User: The toxin RelE1 from Pseudomonadota presents a largely helical surface where acidic and basic side chains sit among greasy ones. An antibody has to cover the nonpolar parts without stranding the charges.

The target is: MHRVLFTERARADLDRLHAFLDAKSPRAAKRAVQRIIEGIDLLALFPRSGVIVKGDLRNAFIRFGHSRYVVRYKIDADTVLITRIWHGKEARK

The starting Fv is: VH: EVQLQQSGAELVRAGSSVKMSCKASGYTSTSGLINWVKQRPGQGLEWIGYIYTGDGNTKYNEKFKGKTTLTVDKSSSTAYMQLRSLTSEDSAVYFCARGFFGLDGQPGDYWGQGTTLTVSS VL: DIQMTQTTSSLSASLGDRVTISCRASQDVEDWLNWYQQKPDGTVSLLIYYTSKLASGVPSRFSGSGSGTDYSLTISNLEQEDIATYFCQQRDDYPFTFGGGTKLEIK

Predicted structure:
């Protein structure tokens, strides 16, 4: 099982995503964060399950209703380092 | 690393207002949720509310609505809390904190050191 | 408001002991439960988030467990630096309320 760490940018991404939903529906914001946490837990167990994007970077996709969140990460020894998180409708990054 | 530095202790008279600050230091390139917490001497913690520094949106504990105003100056990376109509019940240590949604990132201070407010009659 | 209860306000234990601090919510908080440590100098830091997840830099002798309304923080192999007051906080519904705290002393 890998250790999970977040970059400051990934933490800020999660805060941004939560704040956007919380303004509309606190329950939806809580559920979205919960789904992201659950998806990241799976990365700790299966770190190579994401799609290779470039170099050592991978994307994991977390379904949430009719949309998805994208978690960008890399594997560094026994660590899964989460570098970015965004909503599928925000941008192609 | 990100650290939160809070303004110094305040001694103020009842009936007045005070504004305290919480400044992110080190590298911080993005907006975040800044929570504020009250602790009276020898007592537990009370959540006051948060401000999202990206758009200034706030959420308040109903108990503190009317007493507190949370603002942010993005150019200086500083969050502010103003307390008005001060009484002795407002004497406490006030903390700012980032990242209350339970996902941890880099090691560093997620809580400021606290600002002690003493309200005198 | 969701009431958070830590029935033990003060706890004494010996170095090397295993201690467990309890926290009860007045309703199901769906694992949205954090633990914080406040050192004697007043500094506060996150220990555990989302019931059982260790914050960065926290020693593995700390662990969290629970579900529904009943949650626990366990410290194994107690060390001198663990002298602190420990608070639970629910983050399931606004306002995000804290338990009353449990002060841990080493005898």
């Amino acid at each position: 099982m890998h250790r999970v760490l977040f970059t400051e940018r990934a933490r800020a991404d999660l805060d941004r995503l939560h704040a956007f939903l919380d303004a509309k529906s606190p329950r939806a914001a809580k559920r979205a964060v919960q789904r992201i946490i659950e998806g990241i837990d799976l990365l700790a167990l299966f770190p190579r399950s994401g799609v290779i994007v470039k170099g050592d970077l991978r994307n994991a996709f977390i379904r949430f209703g009719h949309s998805r969140y994208v978690v960008r990460y890399k594997i560094d020894a026994d660590t899964v380092l989460i570098t970015r998180i965004w909503h599928g409708k925000e941008a192609r990054k | 690393e990100v650290q939160l530095q809070q303004s110094g202790a305040e001694l103020v008279r009842a009936g007045s207002s005070v504004k305290m600050s919480c400044k992110a230091s080190g590298y911080t390139s993005t907006s975040g949720l800044i929570n504020w917490v009250k602790q009276r001497p020898g007592q537990g913690l009370e959540w006051i509310g948060y401000i999202y520094t990206g758009d200034g949106n706030t959420k308040y504990n109903e108990k503190f609505k009317g007493k507190t105003t949370l603002t942010v100056d993005k150019s200086s990376s500083t969050a502010y809390m103003q307390l008005r109509s001060l009484t002795s019940e407002d004497s406490a240590v006030y903390f700012c904190a980032r990242g209350f949604f339970g996902l941890d990132g880099q090691p560093g201070d997620y809580w400021g050191q606290g600002t002690t407010l003493t309200v005198s009659s | 408001d969701i009431q958070m209860t830590q029935t033990t306000s003060s706890l004494s234990a010996s170095l090397g002991d295993r201690v467990t601090i309890s926290c009860r919510a007045s309703q199901d908080v769906e694992d949205w439960l954090n633990w914080y440590q406040q050192k004697p100098d007043g500094t506060v830091s996150l220990l555990i988030y989302y019931t059982s997840k260790l914050a960065s830099g926290v020693p593995s002798r700390f662990s969290g467990s629970g579900s529904g309304t009943d949650y626990s923080l366990t410290i194994s192999n107690l060390e001198q630096e663990d002298i602190a007051t420990y608070f639970c906080q629910q983050r399931d519904d606004y306002p995000f309320t804290f338990g009353g705290g449990t002060k841990l002393e080493i005898k």

Expert: Every structure and outcome here comes from computation, with no assay behind it. Numbering runs sequentially along each chain. Antibody residues carry VH or VL, and the rest are the target's. Each design is compared with the parent sequence, meaning the best so far.

User: Could three VH edits, Y to F at position 52, N to F at 57 and G to R at 105, weaken the interaction?

Expert: Yes, they likely weaken it greatly. In the parent, VH Y52 in CDR-H2 lies against D15, R16 and A19, while VH N57 grazes A23 and VH G105 grazes R11. The variant cannot be placed reliably. An arginine near R11 could be repelled, but no edit is isolated.

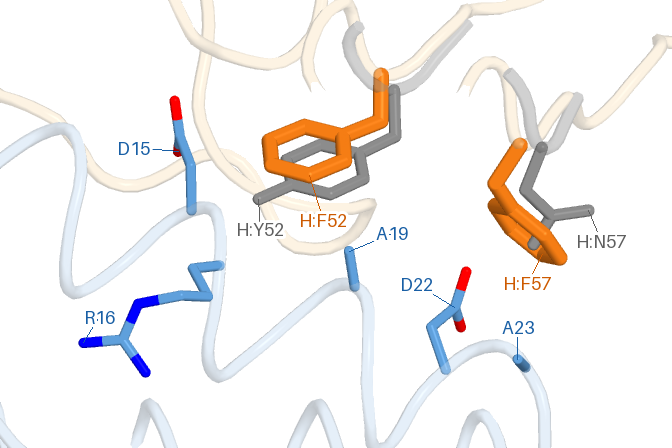
VH Y52F and N57F on the parent's pose near D15, R16, A19, D22 and A23, with old side chains gray, new ones orange and target residues blue. Only one of the repeated predictions is pictured each time, with dashes for its possible hydrogen bonds; only those that persist from model to model count as bonds in the text.

User: What's the verdict on S to D at VH position 29 with Y to F at VL position 94?

Expert: Neutral: predicted binding is about the same, and the parent stays. VH position 29 makes no lasting contact either way. VL Y94 in CDR-L3 hydrogen-bonds to D22, whereas phenylalanine, lacking the hydroxyl, rests against D22, A23 and P26. The pose shifts, so VH Y50 reaches the A23 backbone while VH R98 loses its salt bridge to E8. Gains and losses may cancel.

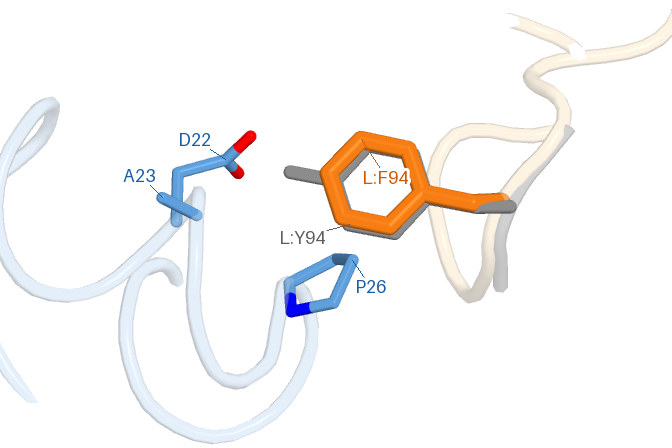
VL Y94F beside D22, A23 and P26, with the old binder laid onto the new pose.

User: Tell me if L to D at VH position 103 compromises binding.

Expert: Yes, predicted binding is severely compromised. VH L103 in CDR-H3 nestles against F6, L14 and I37, and the variant has no dependable placement. Burying a carboxylate in that greasy patch would mean shedding water with no partner in return, which probably explains the loss.

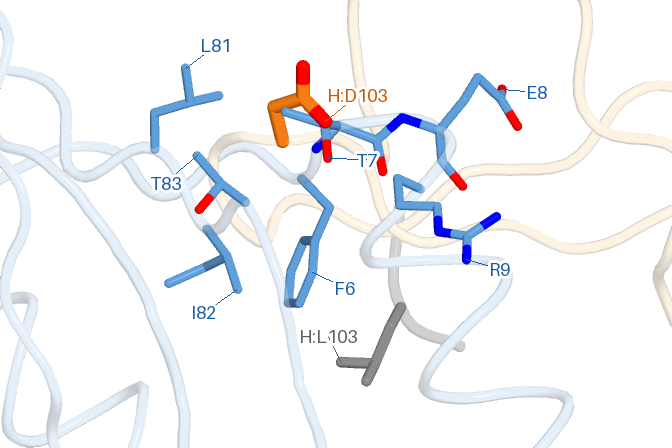
VH L103D laid onto the parent's pose, with F6, T7, E8 and R9 among the target residues drawn.

User: Claim: Y to N at VH position 52 makes a better binder than the parent sequence. Agree or disagree?

Expert: Disagree; it is predicted to bind worse. The tyrosine covers D15, R16 and A19, and with asparagine the docking becomes uncertain. A short amide probably cannot replace a broad ring lying along the helix.

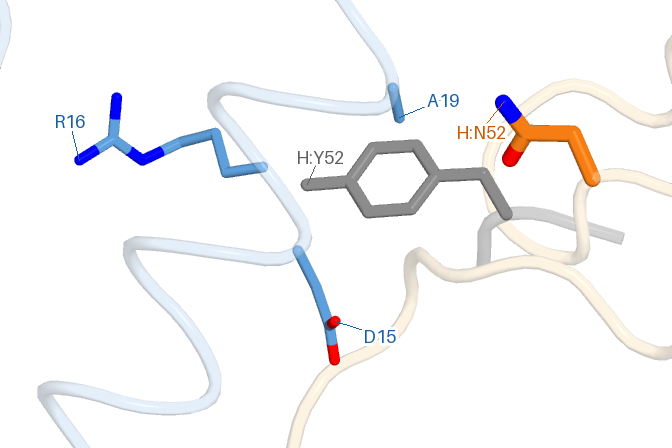
VH Y52N with D15, R16 and A19.

User: Estimate whether W to F at VL position 32, with Y to F at VL position 50, improves, impairs or maintains binding.

Expert: It likely impairs it sharply. VL W32 in CDR-L1 spans K30, V33 and Q34, while VL Y50 in CDR-L2 hydrogen-bonds to Q34 and touches I37. No trustworthy arrangement emerges for the variant. The smaller ring, the missing hydroxyl or both could be responsible.

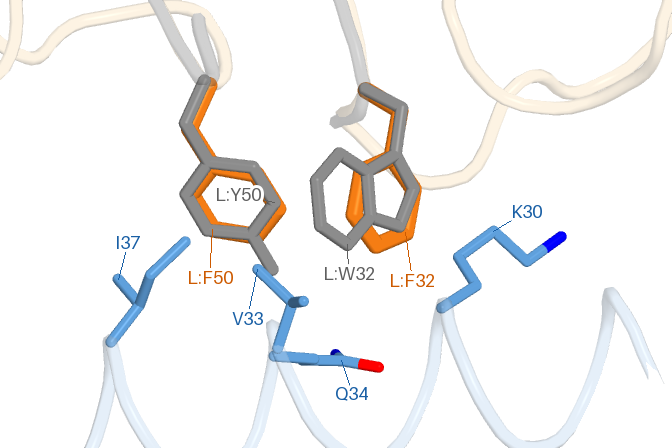
VL W32F and Y50F laid onto the parent's pose near K30, V33, Q34 and I37.

User: Could G to S at VH position 32 weaken the interaction?

Expert: Unlikely; it should strengthen it, and this design becomes the parent sequence. Glycine and serine both merely brush D15, so direct contact does not explain the gain. Elsewhere, VH Y27 now meets E8 and VH D104 forms a salt bridge with R11. Serine has less backbone freedom than glycine and may steady CDR-H1.

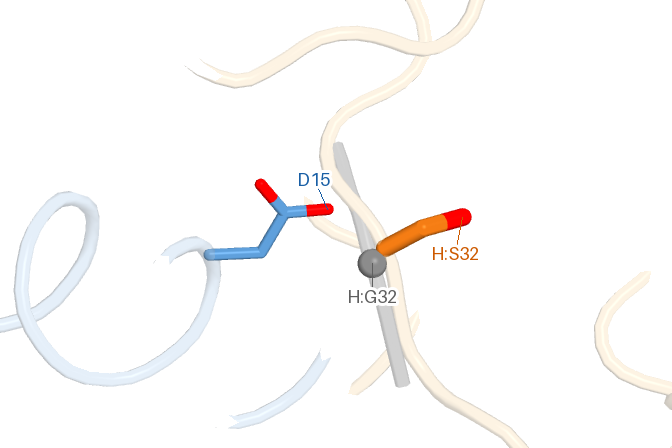
VH G32S next to D15.

User: What's the verdict on L to F at VH position 103 with G to Y at VH position 108?

Expert: Strongly unfavourable, with much weaker binding predicted. In this parent, VH L103 sits against L14, V33 and I37, and VH G108 has no persistent contact. The variant's position is unresolved. Tyrosine might distort a CDR-H3 turn that relies on glycine, but this pair cannot assign blame.

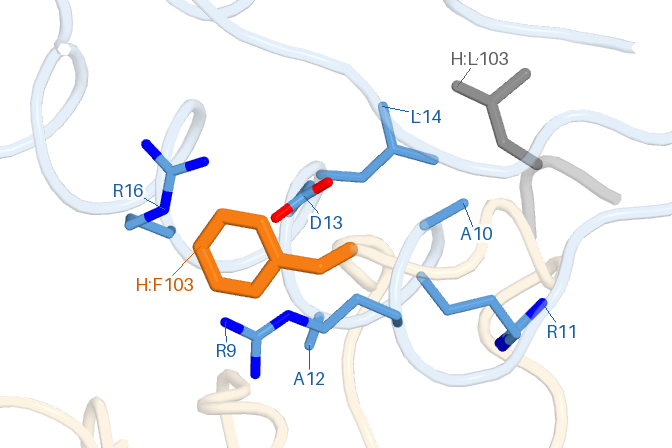
VH L103F laid onto the parent's pose, with R11, A12, D13 and L14 among the target residues drawn.

User: Tell me if Y to H at VL position 94 compromises binding.

Expert: Yes, modelled binding drops a long way. Histidine keeps tyrosine's hydrogen bond to D22 and its contact with P26, but no longer lies against D22. Farther off, VH Y27 leaves E8 and VH D104 leaves R11. The smaller ring may seat this parent differently, at a cost across the interface.

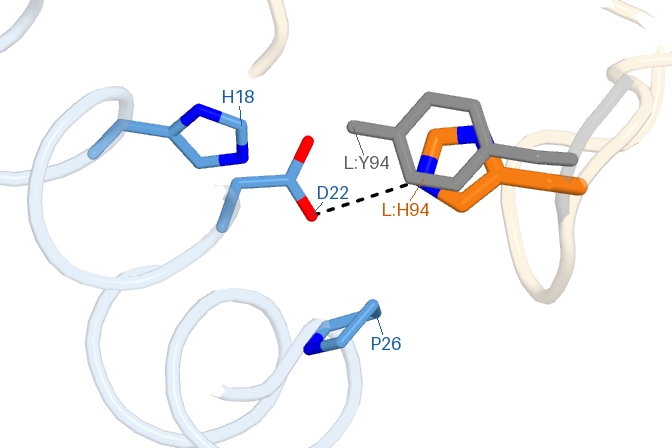
VL Y94H with H18, D22 and P26.

User: Claim: three VH edits, Q to E at position 106, G to L at 108 and D to F at 109, beat the parent sequence. Agree or disagree?

Expert: Disagree; predicted binding is far worse. In the parent, VH Q106 skims L5 and R11, and VH D109 forms a salt bridge with R11. The variant settles into no clear arrangement. This is another loss involving a bulky replacement for VH G108, which is suggestive, though neither design isolates it.

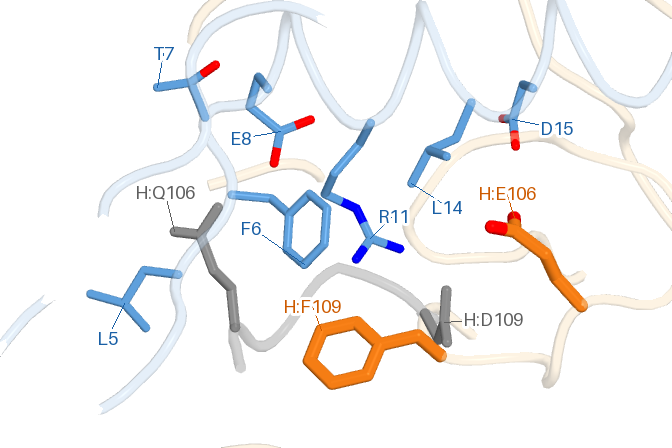
VH Q106E and D109F laid onto the parent's pose near L5, F6, E8, R11, L14 and D15.

User: Estimate what three VH edits do: Y to I at position 27, L to V at 33 and Y to V at 50.

Expert: They likely impair binding heavily. VH I27 loses the contact with E8, and VH V50 cannot supply tyrosine's hydrogen bond to D22. VH V33 still touches D15 but gives up H18 and a backbone hydrogen bond to D15. The pose moves, drawing VH Y52 away from D15 and R16, and a new salt bridge from VL E30 to R31 does not compensate. Together, the shorter side chains seem to lack reach.

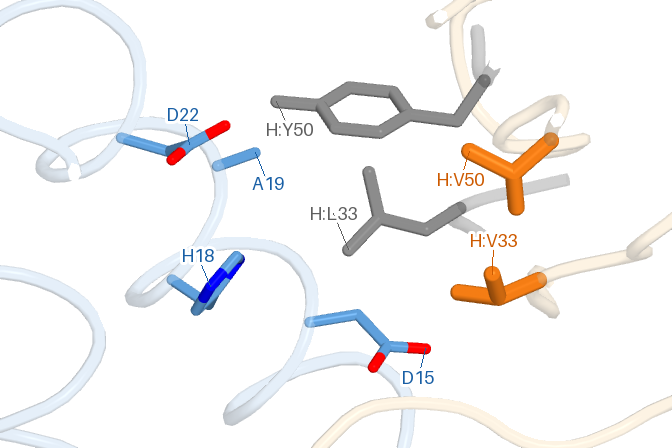
VH L33V and Y50V with D15, H18, A19 and D22.

User: Could L to F at VH position 103 with Y to H at VL position 94 weaken the interaction?

Expert: Yes, it likely weakens it. VH F103 keeps L14 and I37 and trades V33 for F6. VL H94 again bonds to D22 without lying against it, and VL D92 loses its backbone hydrogen bond to K30. The predicted loss is milder than with the histidine alone, so phenylalanine appears to help in this setting.

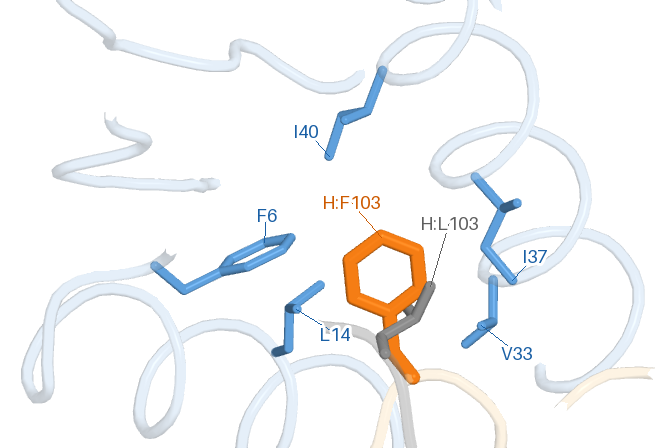
VH L103F with F6, L14, V33, I37 and I40.

User: What's the verdict on L to F at VH position 103, D to I at VH position 109 and D to S at VL position 92?

Expert: Favourable: predicted binding improves, and all three edits enter the parent sequence. VH F103 keeps L14 and exchanges V33 and I37 for F6 and R11, while VH F101 takes over I37. VH I109 gives up the salt bridge to R11, but VH R98 also stops crowding that like charge. VL S92 replaces a salt bridge to K30 with a hydrogen bond, and VL E30 now pairs with that lysine. Neither lost salt bridge seems essential, though no single edit can take the credit.

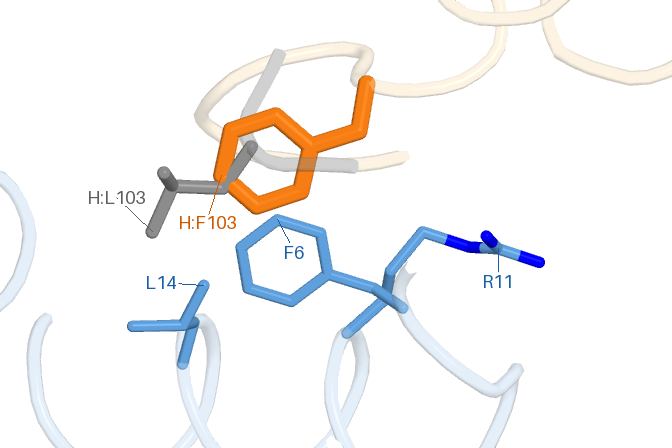
VH L103F beside F6, R11 and L14, with the old binder laid onto the new pose.

User: Tell me if L to Y at VH position 33, with F back to L at VH position 103, compromises binding.

Expert: No, predicted binding is intact and about equal, so the parent stays. VH Y33 loses the backbone hydrogen bond to D15 but adds bonds to H18 and the A19 backbone. VH L103 keeps only L14, and VH R98 is near R11 again. The tyrosine's new bonds may offset the leucine's thinner coverage.

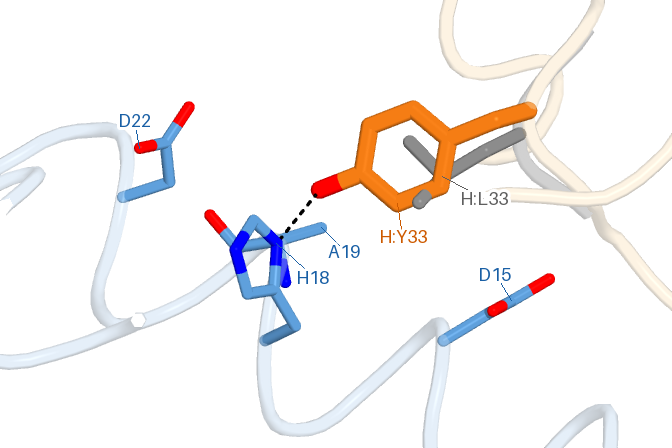
VH L33Y with D15, H18, A19 and D22.

User: Claim: Y to H at VL position 94 makes the current parent sequence a better binder. Agree or disagree?

Expert: Disagree; it is expected to bind worse. Histidine again holds the D22 hydrogen bond and the P26 contact while covering less of D22. VH K59 swaps its salt bridge to D22 for a backbone hydrogen bond, and VH T30 leaves A12. Keeping a hydrogen bond is apparently not enough.

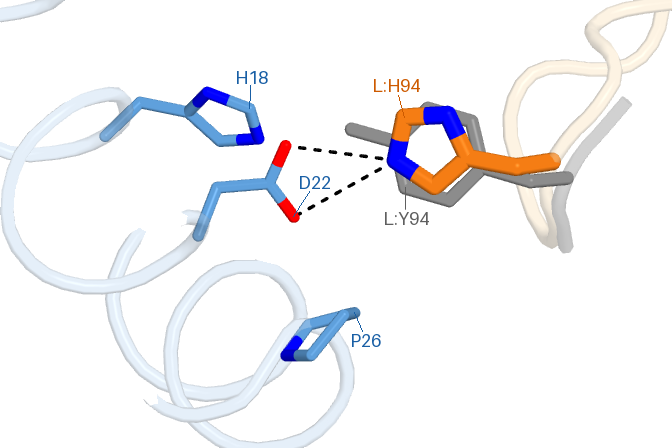
VL Y94H with H18, D22 and P26.

User: Estimate whether G to H at VH position 99, with Y to H at VL position 94, improves, impairs or maintains binding.

Expert: It likely improves it, and both edits are carried forward. VH G99 only grazes D15, whereas VH H99 rests against H18. The pose shifts: VL H94 keeps D22 and P26 and adds A23, VH L33 moves from D15 to A19, and VH Y50 bonds to the A23 backbone. Since the VL edit alone is unfavourable in this parent, VH H99 makes the difference, perhaps by reseating the antibody so that the smaller ring fits. Its effect without VL H94 is unknown.

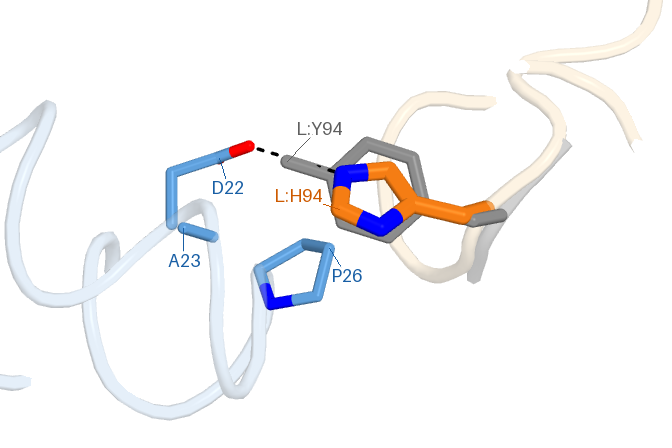
VL Y94H beside D22, A23 and P26, with the old binder laid onto the new pose.

User: Which design is best overall?

Expert: That last one, which is predicted to bind far better than the start, with a confidently modelled interface. It carries VH S32, H99, F103 and I109, and VL S92 and H94.

Its sequence is: VH: EVQLQQSGAELVRAGSSVKMSCKASGYTSTSSLINWVKQRPGQGLEWIGYIYTGDGNTKYNEKFKGKTTLTVDKSSSTAYMQLRSLTSEDSAVYFCARHFFGFDGQPGIYWGQGTTLTVSS VL: DIQMTQTTSSLSASLGDRVTISCRASQDVEDWLNWYQQKPDGTVSLLIYYTSKLASGVPSRFSGSGSGTDYSLTISNLEQEDIATYFCQQRSDHPFTFGGGTKLEIK

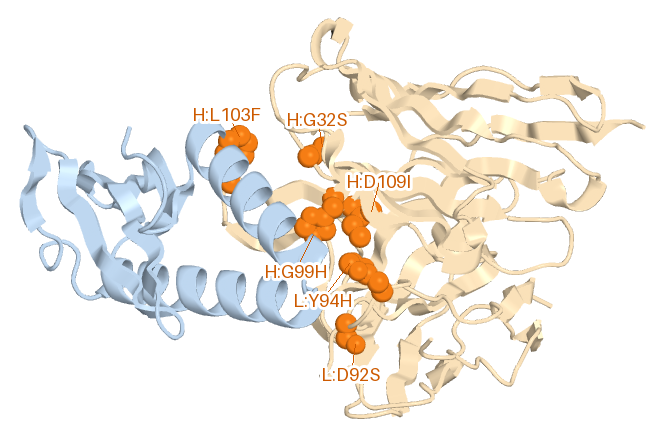
The final complex, with the target pale blue, the binder pale orange and side chains that differ from the start as orange spheres.

User: What does this target want from a binder?

Expert: The predictions favor large nonpolar side chains in CDR-H3. In the final model, VH F101 covers L14, D15, H18 and V33, while VH F103 lies against E8 and R11 and bonds backbone to backbone with F6 in the strand. Rings suit the helical faces, with VH Y52 over R16 and A19, VH H99 against H18, and VL W32 over K30 and Q34.

Polar groups belong where they find partners: VH Y50 and VL H94 at D22, VL Y50 at Q34, and VL E30, S92 and D93 around R27. Serine is preferred to glycine at VH position 32, while histidine at VL position 94 pays off only alongside VH H99.

The predictions argue against aspartate at VH position 103 and a short amide at VH position 52. Less certainly, because those edits come in groups, they also discourage bulk at VH position 108 and trimming the aromatic side chains at VH position 50 and VL positions 32 and 50.